Nanobody design against a Halomicrobium output domain protein

The target is a halobacterial output domain-containing protein from Halomicrobium, and the sequence here may be one domain of it. Its site combines a hydrophobic, largely helical patch with an exposed strand edge, flanked by acidic loops.

Target sequence: MTTTSVKRHAQTPSLRVVDAVAAETDTDPTELTPLGTVIDADALDALVSSAGDLSVNFEYEGYRISIDSDDQLALEPLSEEI

Starting binder, a 119-residue nanobody: DVQLVESGGGLVQAGGSLRLSCAASGFTFSDYDMYWGRQAPGKGREWVSGIFQSPTATAYAKSVKGRFTISRDNAKNTLYLQMNNLKPEDTALYYCARVVFSPEGYDYWGQGTQVTVSS

The two are predicted to dock like this:
Amino acid sequence: MTTTSVKRHAQTPSLRVVDAVAAETDTDPTELTPLGTVIDADALDALVSSAGDLSVNFEYEGYRISIDSDDQLALEPLSEEI
Amino acid sequence: DVQLVESGGGLVQAGGSLRLSCAASGFTFSDYDMYWGRQAPGKGREWVSGIFQSPTATAYAKSVKGRFTISRDNAKNTLYLQMNNLKPEDTALYYCARVVFSPEGYDYWGQGTQVTVSS
Repeated sequence: MTTTSVKRHAQTPSLRVVDAVAAETDTDPTELTPLGTVIDADALDALVSSAGDLSVNFEYEGYRISIDSDDQLALEPLSEEI
Repeated sequence: DVQLVESGGGLVQAGGSLRLSCAASGFTFSDYDMYWGRQAPGKGREWVSGIFQSPTATAYAKSVKGRFTISRDNAKNTLYLQMNNLKPEDTALYYCARVVFSPEGYDYWGQGTQVTVSS
């Protein structure tokens, strides 16, 4: 599991995810699959920002994304095999 | 009318397992994110686990992550919560809720199903 340090700027959780994946894959963020087609970005932002101690997990751009209310964001490459 | 009916609660010893179900009716279930909350006596409501319209997108309170698994079956209009390695502090009334874009984050709750974990 790879834990990536996130920006200190006040970004929404959804923007932090897109930026982290773009950085990890060395890709322009505008070239990535729109996050909103994979997960409700407003719901993601609300959950991470409003709940105390929780974790959100989903799949995006070939990664399993874990993000929590403690500003921890992890990107784990999905397995191609069992 | 929107209805959410929880079932599957009961009395279980610590370390045990229960599977909760939430039967939904009166709306297009697959169009909504759903979640489980719980309330123990003398405490406020606690958010437990949520699932998005995409069933692989899930959220957990850290206190239950690794022990509880949320899932949904859109063909059956049913939300599930598999609870493993139960602890006395998990004792509560468990309810499912439909997520909406509002200040509270939901608009309908079920009546709840009681889970009691004995030590």

All structures and binding outcomes here come from computation, not experiment. Numbering runs sequentially along each chain rather than by an antibody scheme. Target residues are marked as such, and all others are the binder's.

At the start, F52 in CDR2 rests against target I39, A43, L47 and V56, and framework W47 covers target L47 and L54. T58 and Y60 pair backbone to backbone with target N57 and S55, while K62 forms salt bridges with target D68 and D70. Each candidate is made from, and compared with, the best design so far, called the working design.

For binding to the target, D33K/A57Y is predicted to be very harmful. D33 in CDR1 sits near the like charge of target D40, and A57 lies against target I39. Lysine should relieve the repulsion, but tyrosine may crowd the space alanine fills. The candidate has no reliable placement, so neither idea can be checked.

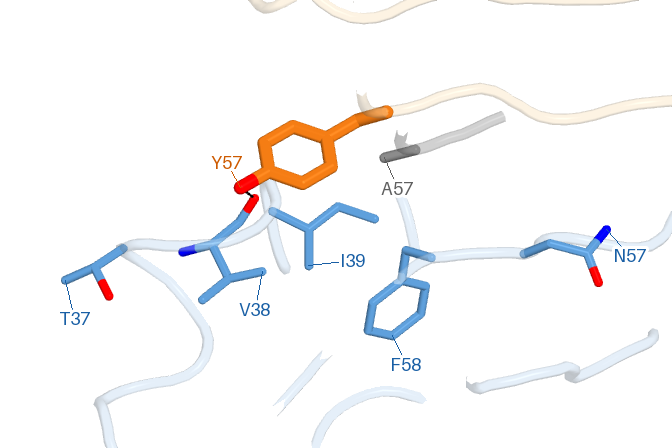
A57Y near target V38, I39, N57 and F58, with the old side chain gray, the new one orange and target residues blue. The close-ups each come from a single predicted structure, whose polar contacts are dashed; the text follows the consensus of the predictions, so the two can differ.

Against the working design, D33P/A57K is predicted to leave a much poorer binder. No trustworthy complex emerges. Proline removes the charge near target D40 but constrains the backbone, while lysine brings a long, charged chain to hydrophobic target I39. Either could be responsible.

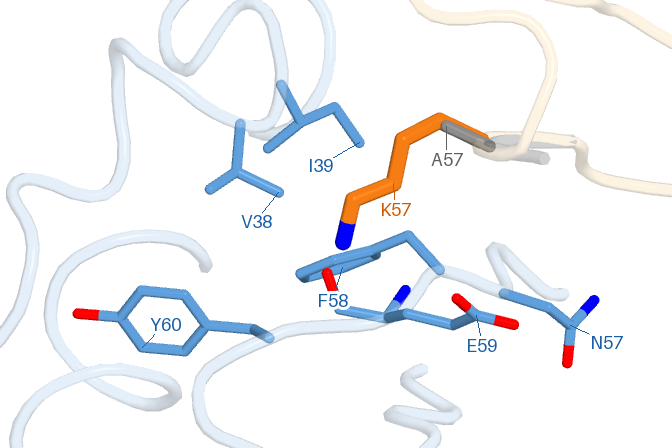
A57K laid onto the earlier design's pose, near target V38, I39, N57 and F58.

As far as modelled binding goes, F52E/F101W is strongly detrimental. F101 in CDR3 has no stable contact to lose, whereas F52 occupies the middle of the hydrophobic patch. Burying a carboxylate there is the likelier problem, though the candidate's position is uncertain and the swaps are not separated.

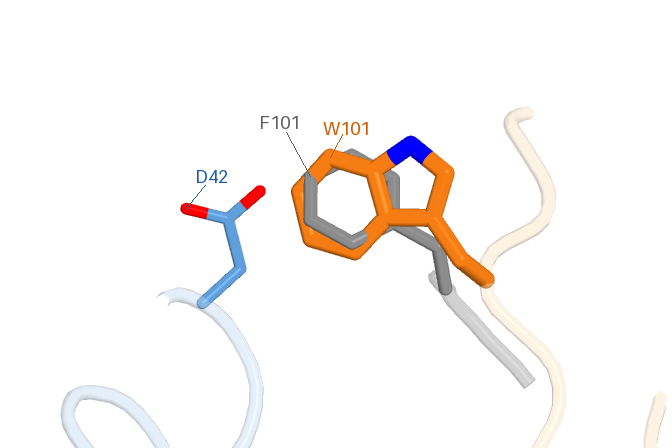
F101W laid onto the earlier design's pose, with target D42.

The predicted effect of T58A/A59S on binding is highly unfavorable, and the binder finds no dependable placement. T58 bonds to target N57 through its backbone, which alanine could also do, though it favors strands less. Serine puts a hydroxyl where A59 meets target V56, possibly a poor match for that nonpolar neighbor.

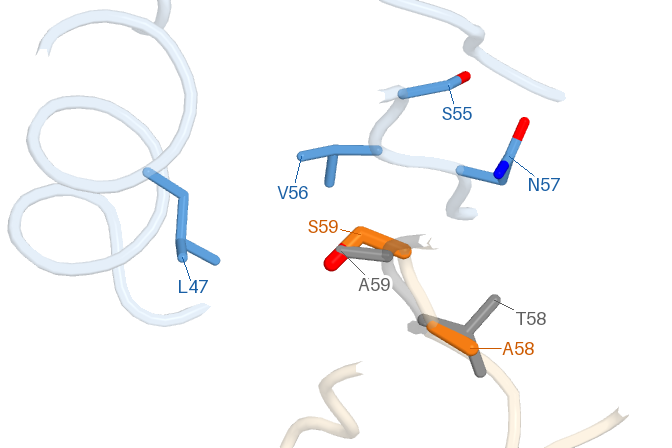
T58A/A59S laid onto the earlier design's pose, beside target L47, S55, V56 and N57.

The computed binding call for F52L/S54N is a large loss. Leucine stays hydrophobic but lacks the broad ring that spans the patch, while S54 only grazes target V38 beforehand. Reduced coverage at position 52 is a plausible cause, but the new contacts cannot be established.

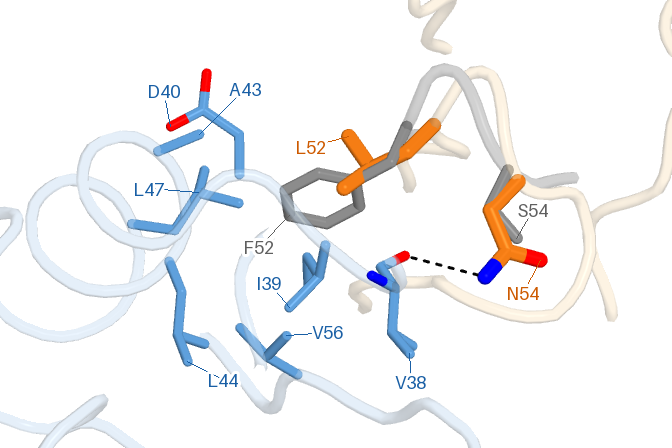
F52L/S54N with target V38, I39, A43, L47 and V56.

With F52Y/S54D, predicted binding deteriorates sharply, leaving no convincing pose. Tyrosine keeps the ring but adds a hydroxyl that the nonpolar patch may not accommodate. Aspartate replaces the serine near target V38, adding negative charge beside an already acidic target.

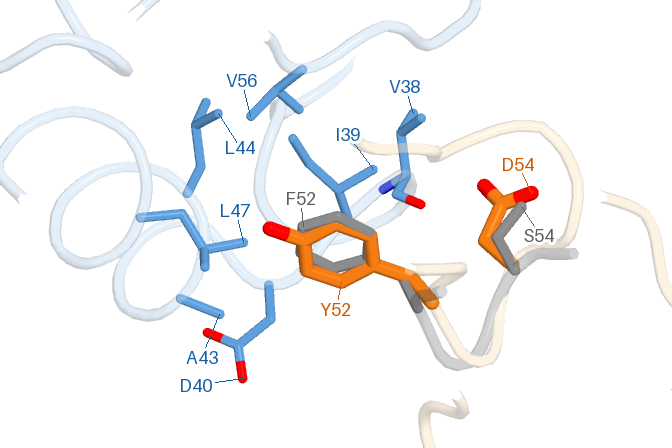
F52Y/S54D with target V38, I39, D40, A43 and L47.

For target binding, T56L/A59P is expected to be very harmful. T56 only skims target N57, F58, E59 and R64. A59 contacts target V56 and lies between the residues that pair with the target strand, so proline may distort that pairing. The modelled complex is too uncertain to confirm this.

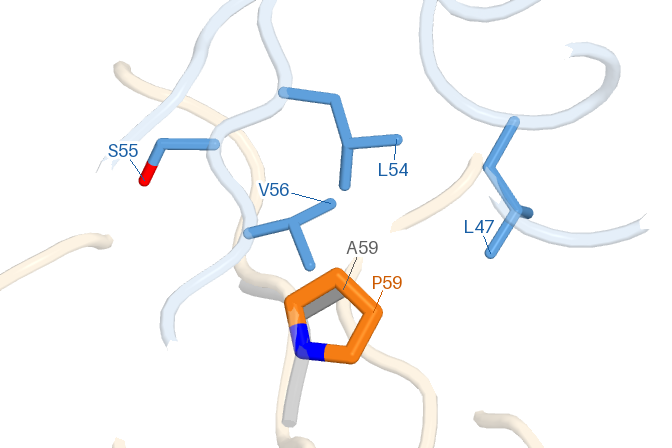
A59P beside target L47, L54, S55 and V56.

A57Y/A59Y is predicted to make a far poorer binder, with no settled position on the target. Both alanines fit closely, against target I39 and V56 respectively, and large rings could push the paired strands apart. The starting sequence remains the working design.

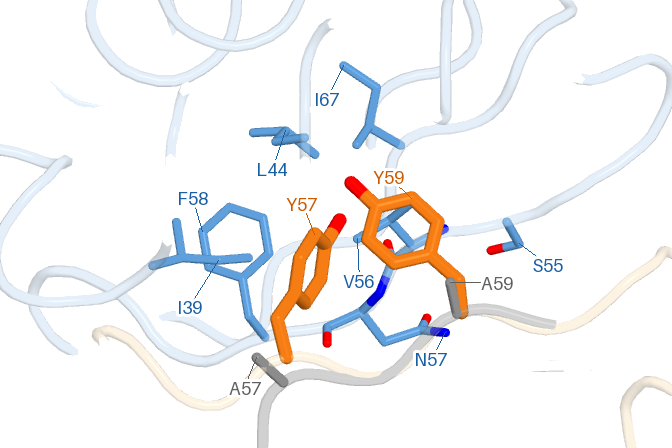
A57Y/A59Y laid onto the earlier design's pose, among target I39, L44, V56 and F58.

In modelled binding, S54N/G105D is beneficial. Where serine brushes target V38, the longer asparagine donates a hydrogen bond to its backbone. Position 105 has no stable contact before or after, so the new bond is the likelier explanation, though it is not isolated. Both swaps enter the working design.

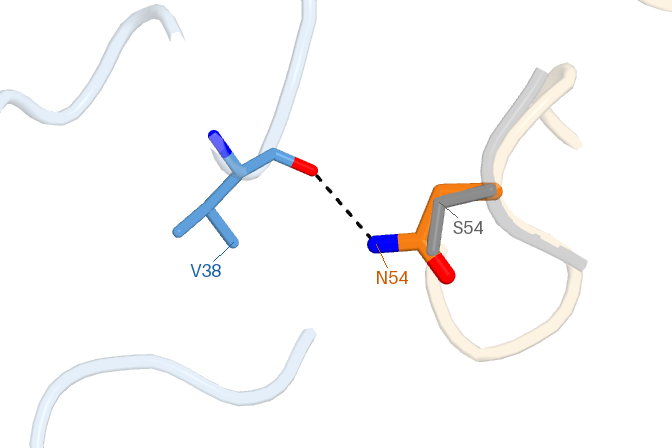
S54N beside target V38.

The computed effect of T58F/F101I on binding is essentially null. F58 retains the backbone bond to target N57 and lays its ring against target N57 and R64, while I101 makes a glancing contact with target D40. The added contact brings no clear advantage, and neither swap is kept.

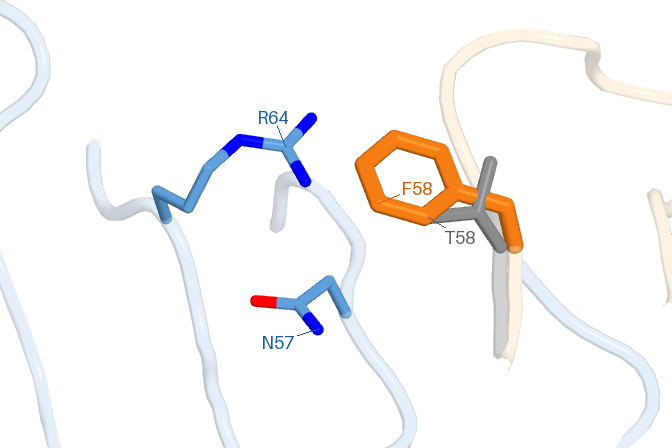
T58F with target N57 and R64.

The predicted binding call for D33N/S102A is a gain. D33, which only grazes target A43 in the working design, becomes a neutral amide that hydrogen bonds to target D40. Replacing an acid with a donor probably suits this acidic neighbor. A102 picks up a faint contact with target A46, while T56 and K65 lose their packing against target E59 and S55, respectively. Both swaps are carried forward.

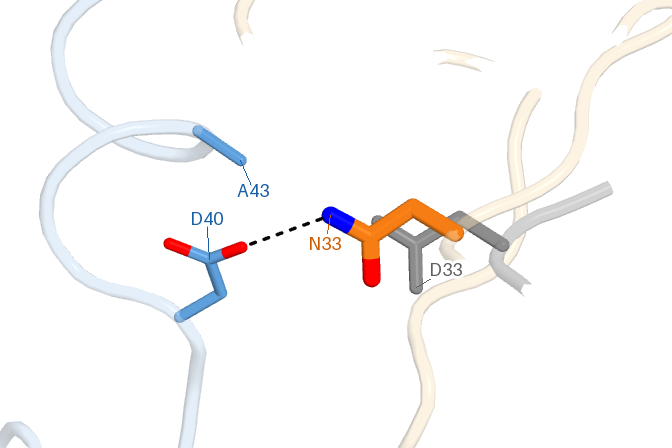
D33N with target D40 and A43.

With T58A/P103E, modelled binding deteriorates. A58 preserves the backbone bond to target N57, but E103 gives up proline's contact with target A46 and L47. K65 regains its packing against target S55. These contacts do not settle which swap does the damage, and both are dropped.

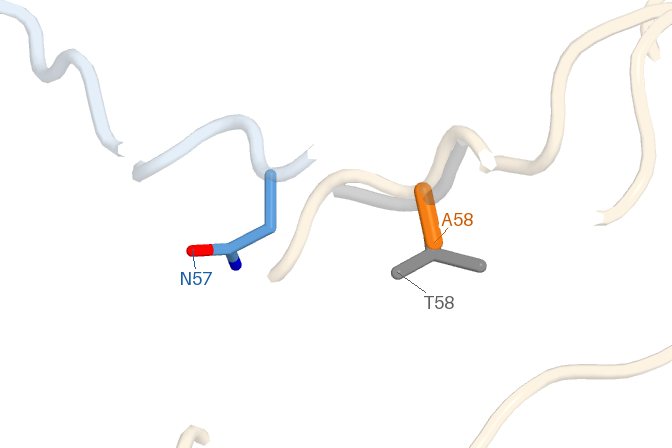
T58A beside target N57.

For binding to the target, F101K/P103F is predicted to be largely inconsequential. Lysine loses only the light touch of F101 on target A43. F103 meets target A43 and L47 in place of proline's target A46 and L47, and E104 takes up target A46. This looks like an even exchange, and the working design stands.

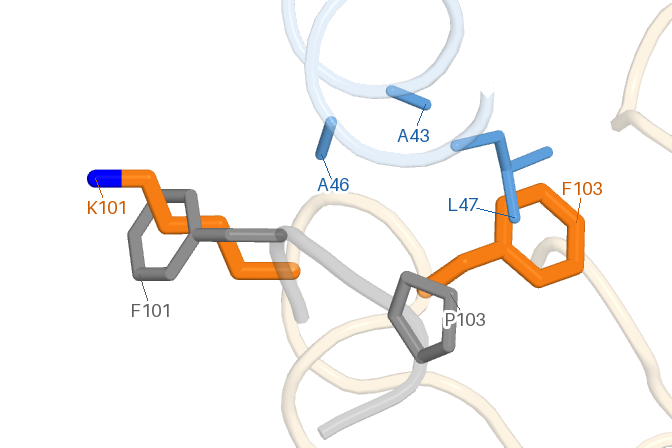
F101K/P103F with target A43, A46 and L47.

Against the working design, F52I/T58N is predicted to give a much poorer binder. F52 reaches target I39, D40, A43, L44, L47 and V56, whereas isoleucine holds only target I39. N58 keeps the backbone pairing and adds a hydrogen bond to target N57, and K65 settles against target S55, but these apparently cannot replace the ring's coverage. Neither swap is retained.

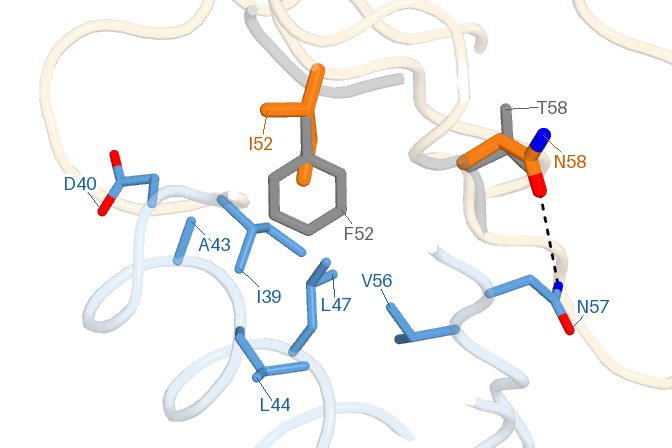
F52I/T58N with target I39, A43, L47, V56 and N57.

As far as computed binding goes, T58M/P103F is about neutral. M58 maintains the backbone bond to target N57, F103 trades target A46 for target A43 while keeping target L47, and K65 rests against target S55. Similar contacts seem to replace the old ones, and the working design is unchanged.

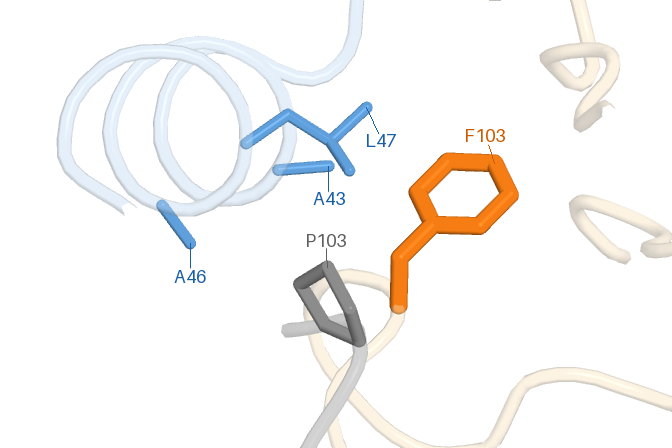
P103F with target A43, A46 and L47.

The predicted effect of T56S/P103D on binding is favorable. S56 skims target N57, F58 and R64 just as threonine does, and D103 loses proline's contact with target A46 and L47, so their own contacts do not explain the gain. Elsewhere, Y35 now meets target L47, F101 closes onto target A43, and K65 lies against target S55. W47 leaves target L47, and K62 loses its packing and salt bridge with target D53. The benefit may come from this rearrangement, and both swaps are kept.

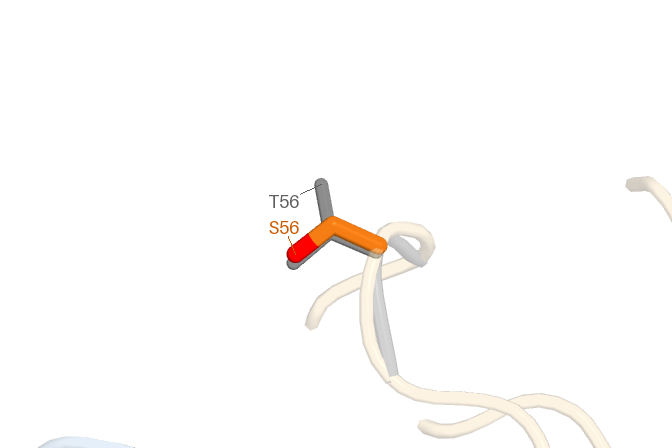
T56S, with no target residue close enough to be drawn.

The modelled binding call for F101R/E104L is a loss. F101 by now covers target A43, A46 and L47, and arginine holds none of them, although L104 gains contact with target A46 and L47. W47 returns to target L47 and K62 to target D53 and D68, while A57 and K65 lose packing against target F58 and S55. Removing the ring probably costs more here than in earlier candidates, where it is scarcely engaged. The swaps are dropped.

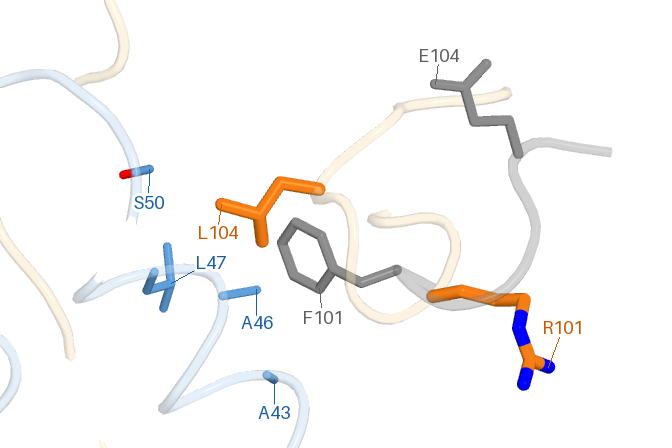
F101R/E104L with target A43, A46, L47 and S50.

The best design overall carries D33N/S54N/T56S/S102A/P103D/G105D. It is predicted to bind far better than the start, with a confidently modelled interface.

Final sequence: DVQLVESGGGLVQAGGSLRLSCAASGFTFSDYNMYWGRQAPGKGREWVSGIFQNPSATAYAKSVKGRFTISRDNAKNTLYLQMNNLKPEDTALYYCARVVFADEDYDYWGQGTQVTVSS

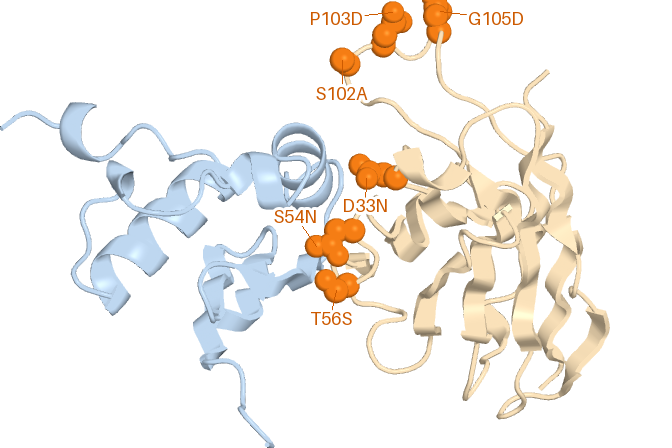
The final complex, with the target pale blue, the binder pale orange and side chains that differ from the start as orange spheres.

The predictions favor aromatic cover for the target's hydrophobic patch. F52 is central, supported by F101 over target A43, A46 and L47, Y35 on target L47, and W47 on target L54. Along the target strand, they favor small alanines at 57 and 59 and intact backbone pairing through 58 and Y60, with some side-chain freedom at 58. At the rim, they favor neutral donors, N33 for target D40 and N54 for the backbone of target V38, along with K62 near target D70 and K65 at target S55.

They disfavor replacing F52, even with leucine, isoleucine or tyrosine, putting bulky or polar residues at 57 or 59 or proline at 59, and exchanging an engaged F101 for a charged residue. Because every candidate pairs two swaps, these preferences for individual positions remain inferences.